Side-chain swaps in a nanobody against a bacterial SDR oxidoreductase

The target was a bacterial oxidoreductase of the short-chain dehydrogenase/reductase (SDR) family. The site lay where two helices ran out into loops, with hydrophobic side chains flanked by charged ones.

Target sequence: MKVAFVSGNSKGIGRSITLRLISKGYLVPIHYRSSEKEARELKEYILKTYQIELPTIKADLMIIDEVKRLSNFIIENYGFIDVLVNNVGDYLYKNILELSIEEWNYIINSNLNTAFNLTQSLLSFIKRRIVFMGFAGTDKVKAYPFTTAYNVAKTGLLIYAKSLAKMLASKNITVNVIGVGVAENSITKPINEIPMKRTAKLEEICDLLEFLISEKADYITGQLIEISGAWKL

Starting nanobody: EVQLVESGGGLVQPGGSLRLSCAASGGDSSSYEFGWFRQAPGKEREFVAAINWEFGLEAYADSVKGRFTISADNSKNTAYLQMNSLKPEDTAVYYCAKLRPFRVSDWGQGTLVTVSS

Predicted complex (target, then binder):
Amino acid sequence: MKVAFVSGNSKGIGRSITLRLISKGYLVPIHYRSSEKEARELKEYILKTYQIELPTIKADLMIIDEVKRLSNFIIENYGFIDVLVNNVGDYLYKNILELSIEEWNYIINSNLNTAFNLTQSLLSFIKRRIVFMGFAGTDKVKAYPFTTAYNVAKTGLLIYAKSLAKMLASKNITVNVIGVGVAENSITKPINEIPMKRTAKLEEICDLLEFLISEKADYITGQLIEISGAWKL
Amino acid sequence: EVQLVESGGGLVQPGGSLRLSCAASGGDSSSYEFGWFRQAPGKEREFVAAINWEFGLEAYADSVKGRFTISADNSKNTAYLQMNSLKPEDTAVYYCAKLRPFRVSDWGQGTLVTVSS
Repeated sequence: MKVAFVSGNSKGIGRSITLRLISKGYLVPIHYRSSEKEARELKEYILKTYQIELPTIKADLMIIDEVKRLSNFIIENYGFIDVLVNNVGDYLYKNILELSIEEWNYIINSNLNTAFNLTQSLLSFIKRRIVFMGFAGTDKVKAYPFTTAYNVAKTGLLIYAKSLAKMLASKNITVNVIGVGVAENSITKPINEIPMKRTAKLEEICDLLEFLISEKADYITGQLIEISGAWKL
Repeated sequence: EVQLVESGGGLVQPGGSLRLSCAASGGDSSSYEFGWFRQAPGKEREFVAAINWEFGLEAYADSVKGRFTISADNSKNTAYLQMNSLKPEDTAVYYCAKLRPFRVSDWGQGTLVTVSS
């Protein structure tokens, strides 16, 4: 059986990705930082729906000792994993002129350093795929007055992904970033700014992930692939 | 069920070498993954090394990189751990496991390695 790890998968996009992967024959542990209720509900749903009992694992990926414990748990129970999906990251919509130093550091840490900490700790155990959940438009250097820290973190993530892609290509491990625009579960929905005049369905994001981890995508690496309805082009 | 038999442990002086073997039999014989773990007295079990020869992957704990080498002989369904430049801190019971994604890894009984002068 194939193994995938999806960080922060108890709710939102990560939950949808997890359910898609389970339906495709992946074993996917449940990881959360603070969303214990959602993690238990997901575990119960999976047990009822798929007859699979999955562990729930609490870890704050900003804390190195917790990342080490999580990585050891994965290694002891699963060994090598087929797919790593980095999905953890907090969003903050705030005018750059009002953003505190603490808020800046937190957004950088939660979106960039969590992915780095987890990926580096598991790097020798990944067989096929690394995917980072990114943000649409992060390959462009321009003004983002209300999402400055988030965009800086997600652009940094893209640089990290491209570096990994180059260094891991000889092992046939692909590394890509899914640049999500506005999803149907987003708190804010600026539909008037989206040329397609709707949000992305979570299942559309899952379709792109499934393609990128498939053998059909063996030659696609180091890329930001946006799923945004042309938002912010 | 996979049966795992570790061998090759013993007493060795600091700076010495040992080679551990793990012979696997029974169960799903198609697994391409072996792991070595160790447990020192009063400590939790820790990862040492793992190999997946289907994908050409080897992984090592930082504490053993450059000193330990994992290998496998697929024809004998056997994994090996070559341990060089041994230190007193390497003293532990060493367990091999045949790694599986779905279930708790099957473990061997362990082989004791003692590094002391």

All structures and binding outcomes here were computed, and none was measured. Numbering runs sequentially along each chain and follows no antibody scheme.

In the starting model, the binder's CDR2 residues A50, N52 and L57 gathered around target F80. From CDR1, E33 hydrogen-bonded to that residue's backbone and formed a salt bridge with target K127. Framework F37 and F47 covered target I75, E76 and F125, while CDR3 reached target M1, V3, L27 and G79.

The first mutant combined N52R and L57F in CDR2, and its predicted binding was reduced. Both original residues had touched target F80, and L57 also met target K127. The larger side chains may have crowded that spot, but the mutant could not be placed reliably, and neither swap could be singled out.

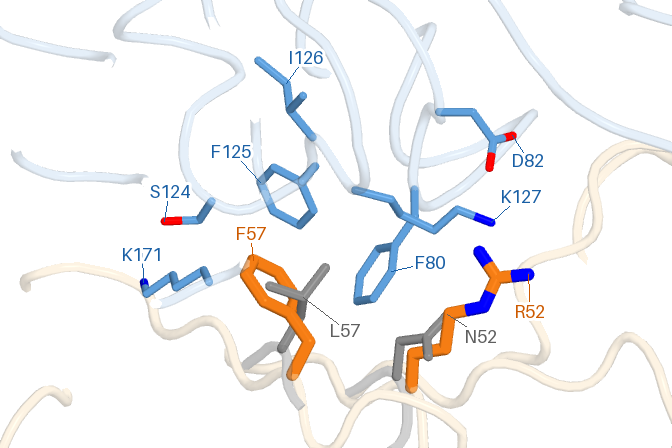
N52R and L57F near target F80, F125 and K127, with old side chains gray, new ones orange and target residues blue. Here and below, any dashes link polar atoms that lie close in one sampled model; the description keeps to bonds found in a majority of the models.

Introducing L57S in CDR2 with F102G in CDR3 gave looser binding in the prediction. The leucine had lain against target F80 and K127, the phenylalanine against target M1 and L27. Shedding so much nonpolar surface was a plausible cause, though the new pose was too uncertain to confirm it.

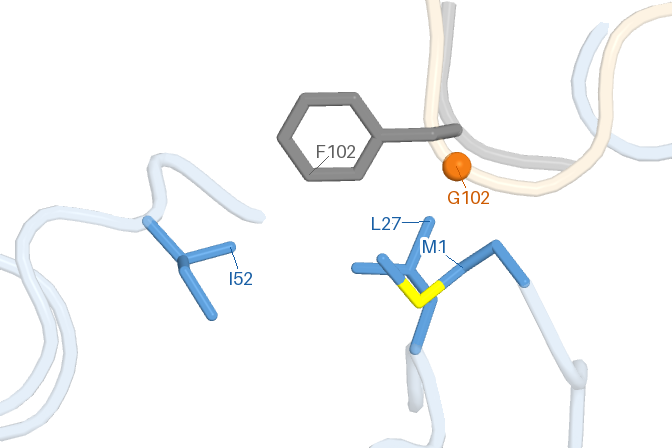
F102G beside target M1, L27 and I52.

Compared with the running best, still the starting design, the binder carrying A50L showed about the same predicted affinity. Alanine had reached only target F80, whereas leucine also met G79 and F125. Meanwhile binder F55 lost touch with target K127 and R128, perhaps cancelling the benefit. The swap was set aside.

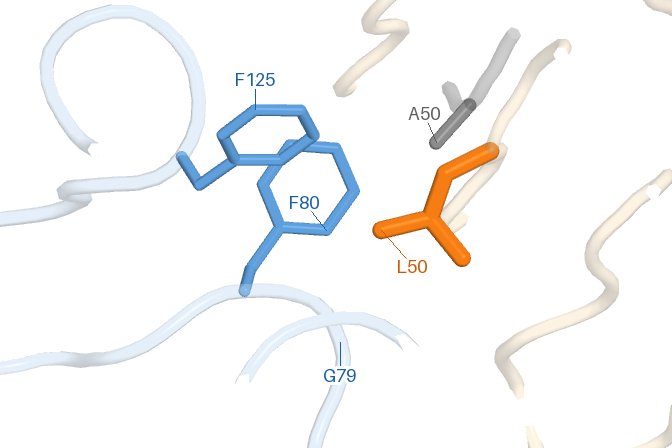
A50L with target G79, F80 and F125.

Once P101I was made in CDR3, the binder was expected to grip more loosely than the running best. Proline had rested on target M1 and V3, and no dependable pose emerged with isoleucine. Since both are nonpolar, I suspected that the loop needed proline's shape or its restraint on the backbone.

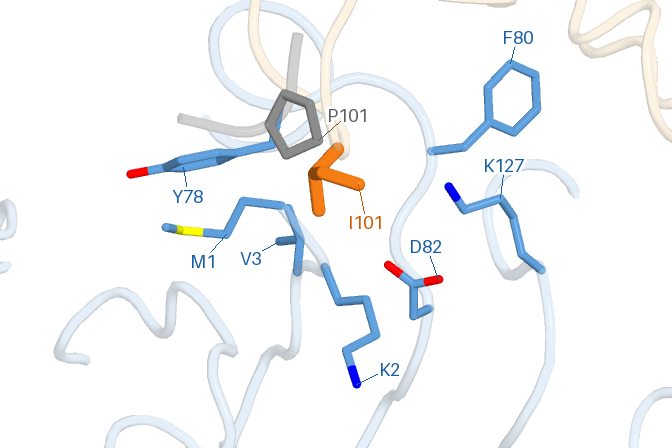
P101I laid onto the earlier pose, near target M1, V3 and Y78.

I'd call the next swap, N52D, neutral for predicted binding, and it was not kept. Aspartate put a charge on a side chain of nearly the same size as the asparagine that had touched target F80. Its own contacts remained uncertain.

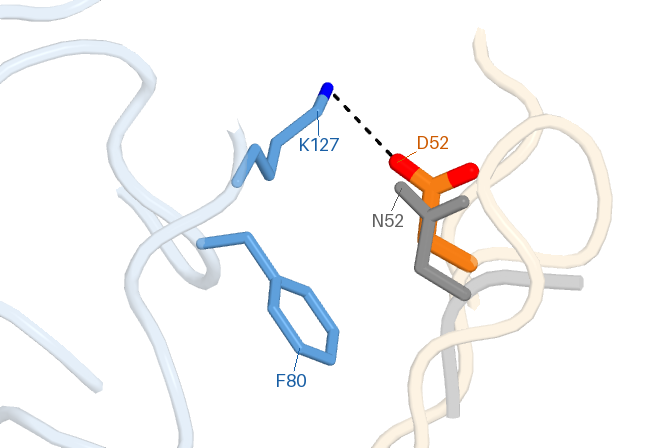
N52D near target F80 and K127.

With P101W, modelled binding went down. A bulky indole replaced the compact ring beside target M1 and V3, and the complex had no trustworthy geometry. Together with the isoleucine result, this suggested that extra hydrophobic bulk was no substitute for proline.

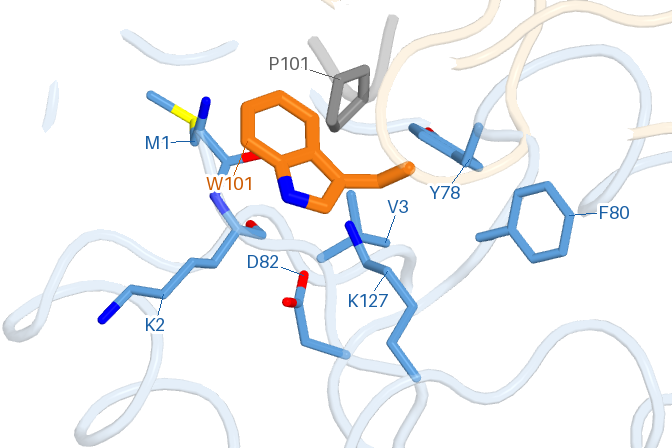
P101W superposed on the earlier pose, with target M1, V3 and Y78.

Predicted binding after R103D in CDR3 was reduced. The arginine had made no consistent contact with the target and the mutant's pose was unresolved, so contacts did not explain the loss. The new negative charge might have been repelled by target E76, or might have reshaped the loop.

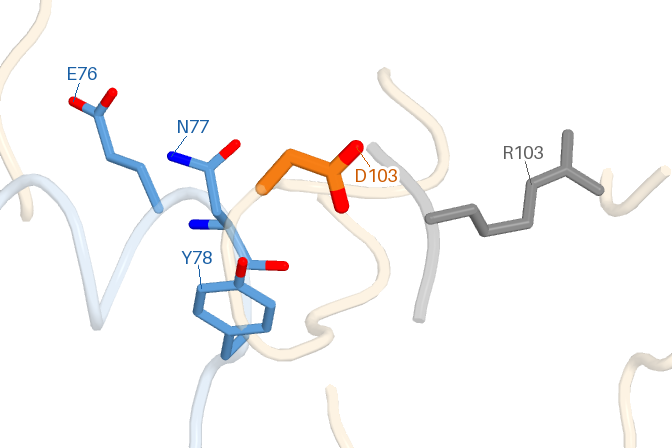
R103D laid onto the earlier pose, near target E76, N77 and Y78.

Introducing F102N gave tighter predicted binding, and this mutant became the running best. Phenylalanine had covered target M1 and L27, but asparagine only grazed L27, and binder P101 let go of target V3. These thinner contacts did not account for the gain. Possibly a polar side chain suited a partly exposed position.

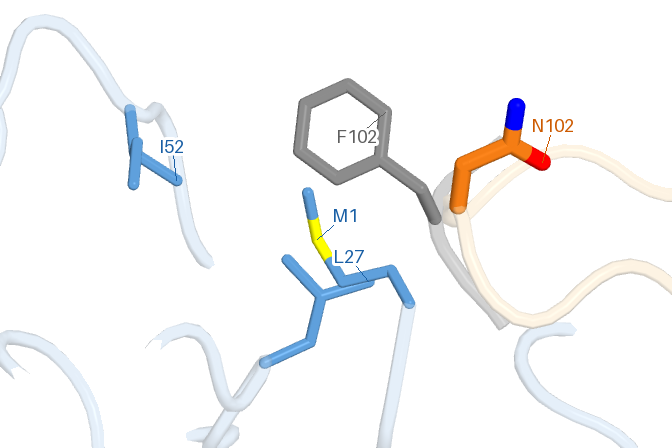
F102N beside target M1, L27 and I52.

Against that running best, the binder carrying L99I in CDR3 showed a gain in predicted affinity, and the swap was kept. Leucine had touched target G79, and isoleucine added target Y78. Binder P101 also regained target V3 and picked up Y78. Branching closer to the backbone may have seated the loop better against the tyrosine.

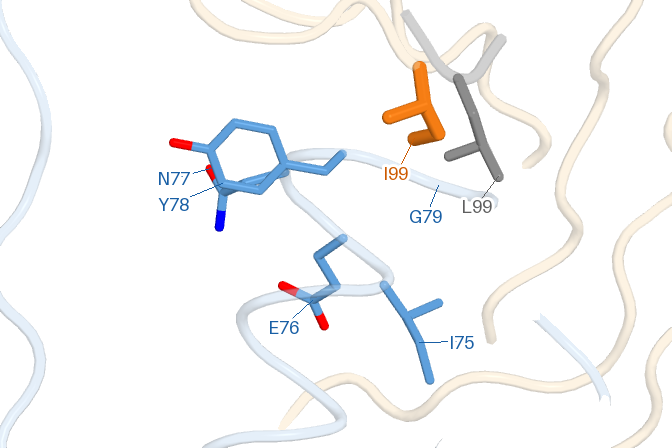
L99I along target I75 to G79, including Y78.

Once N52D was made on this background, the modelled grip was about as tight as before. Aspartate kept the contact with target F80 and formed a salt bridge with K127, while binder N102 gained hydrogen bonds to target N77 and Y78 and leaned on the tyrosine. The cost of stripping water from these polar groups may have offset their pairing. Asparagine stayed at position 52.

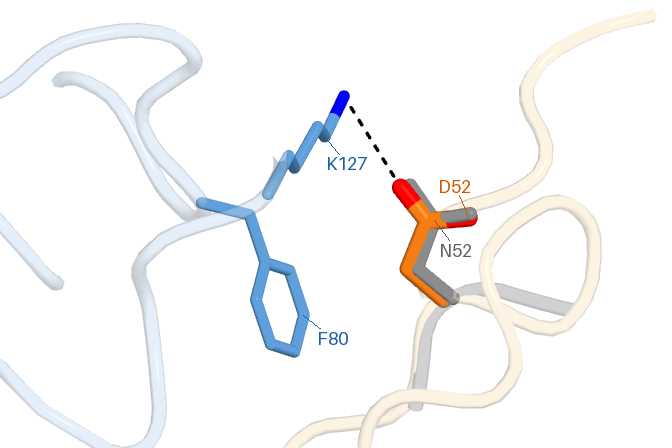
N52D with target F80 and K127.

I'd call A50L, added to F102N and L99I, a winner for predicted binding, and it was carried forward. Leucine again extended alanine's contact with target F80 to G79 and F125, and binder F55 again lost target K127 and R128. This time binder N102 also hydrogen-bonded to target N77 and Y78. Those bonds had brought no gain in the preceding mutant, so I inferred that the fuller packing paid off in combination with the altered CDR3.

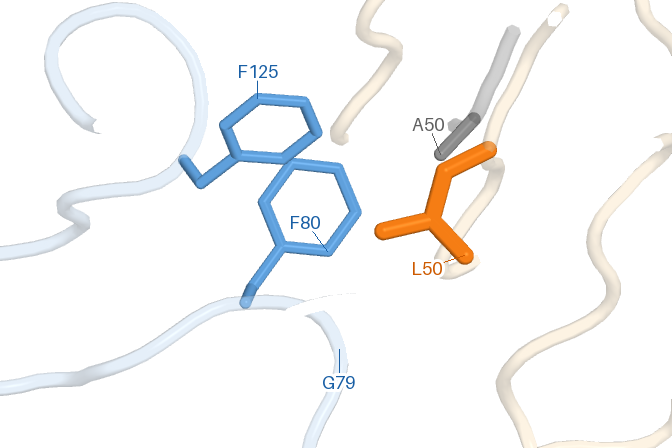
A50L among target G79, F80 and F125.

When N52D was made alongside the new L50, computed binding stayed put, as did the running best. Aspartate lay against target F80 just as asparagine had, here without a salt bridge.

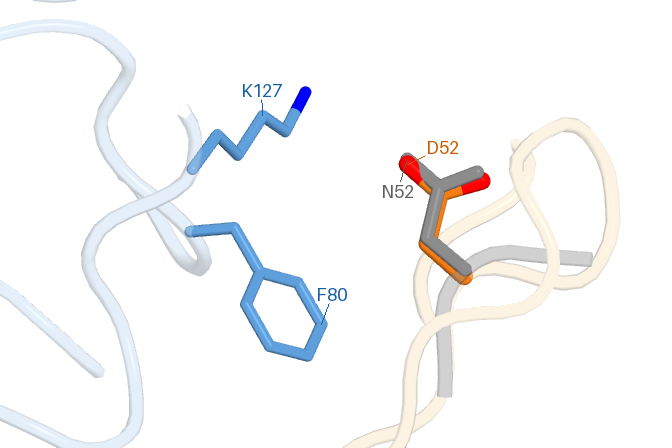
N52D beside target F80 and K127.

Predicted binding after E58S in CDR2 and S105N in CDR3 was improved, and both swaps were retained. Position 58 only brushed target F80 before and after, and either residue at 105 hydrogen-bonded to the backbone of target E76. The contacts therefore offered no explanation. Removing a negative charge or adjusting the hydrogen bond could have helped, but neither swap was tested alone.

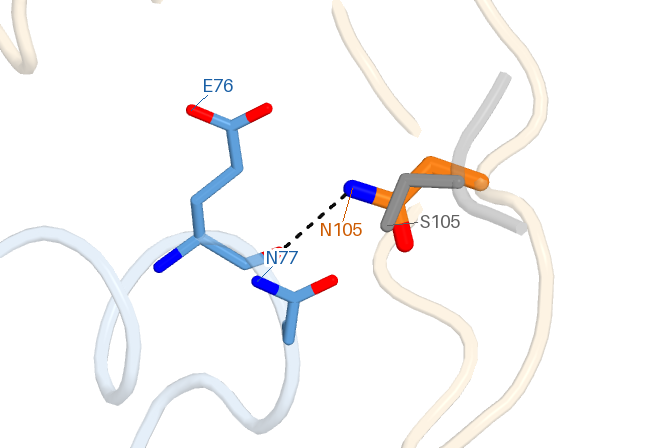
S105N next to target E76 and N77.

Introducing E33F in CDR1 with R100I in CDR3 gave far looser predicted binding. Glutamate had touched target F80 and hydrogen-bonded to its backbone, while arginine had just skimmed target N77. The mutant had no reliable pose. Both swaps traded charge for hydrophobic bulk, and this result could not apportion the damage.

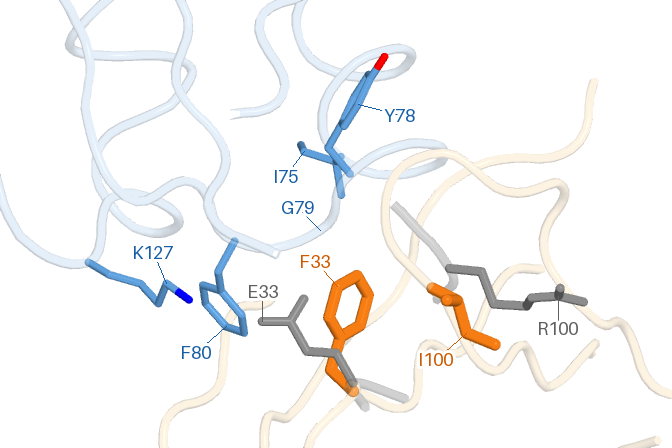
E33F and R100I laid onto the earlier pose, near target Y78, G79, F80 and K127.

Compared with the running best, the binder carrying E33F and N52D showed essentially no change in predicted affinity, and was not kept. Phenylalanine gave up glutamate's hydrogen bond but lay against target G79 and F80. Aspartate stayed on target F80 and added a salt bridge to K127. Elsewhere, binder I99 lost target Y78 and binder W107 lost target E76. This cast suspicion on R100I in the previous mutant, although D52 might have compensated here for the missing glutamate.

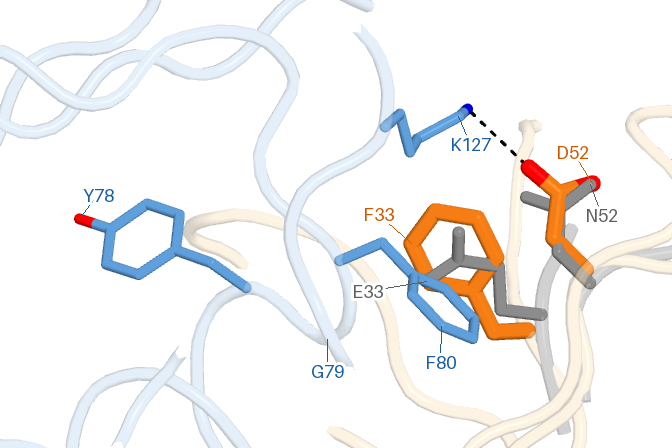
E33F and N52D with target Y78, G79, F80 and K127.

Once I99K was made, the binder was predicted to grip far more loosely than the running best. Lysine still touched target Y78, as isoleucine had, but binder P101 lost that tyrosine, and binder N102 lost its hydrogen bonds to the backbones of target E53 and N77. A flexible, charged side chain at this packing position seemed to unsettle the rest of CDR3.

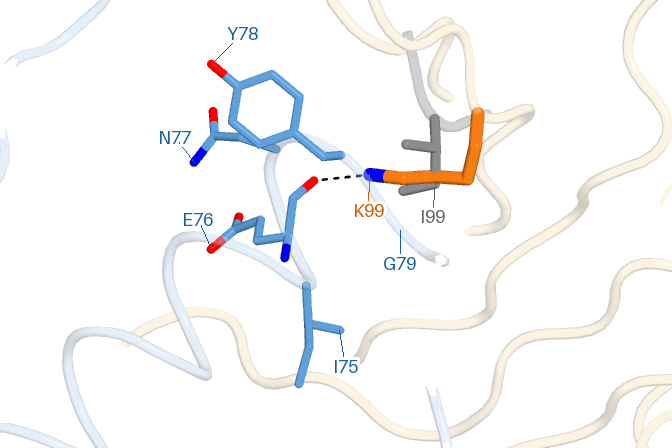
I99K along target I75 to G79, including Y78.

The best design overall carried A50L, E58S, L99I, F102N and S105N. It was predicted to bind far better than the starting nanobody, with a confidently modelled interface.

Final sequence: EVQLVESGGGLVQPGGSLRLSCAASGGDSSSYEFGWFRQAPGKEREFVALINWEFGLSAYADSVKGRFTISADNSKNTAYLQMNSLKPEDTAVYYCAKIRPNRVNDWGQGTLVTVSS

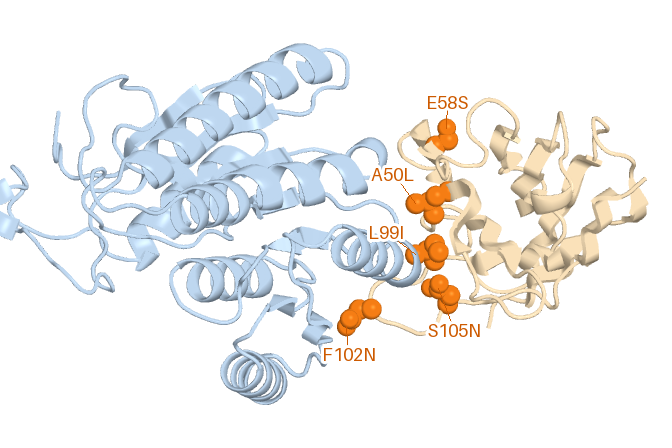
The whole final complex, with the target pale blue, the binder pale orange and side chains that differ from the start as orange spheres.

The predictions favored a binder that wrapped target Y78, G79, F80 and F125 in mostly nonpolar side chains. Binder F47, L50, L57 and A59 covered the two phenylalanines, with leucine at 50 helping only after CDR3 had changed. Against target Y78, the preference was for branched, hydrophobic I99 and rigid P101. Small, polar N102 tied that loop to target E53, N77 and Y78 through hydrogen bonds. Around target E76, binder F37 and W107 supplied aromatic packing, R45 a salt bridge and N105 a hydrogen bond to the backbone.

Binder E33 bonded to the backbone of target F80, though phenylalanine was tolerated there alongside D52, and aspartate at 52 never brought a predicted gain. The predictions argued against lysine at 99, bulky replacements for P101 and aspartate at 103. They also disfavored three pairs, judged only as pairs: N52R with L57F, L57S with F102G and, especially, E33F with R100I.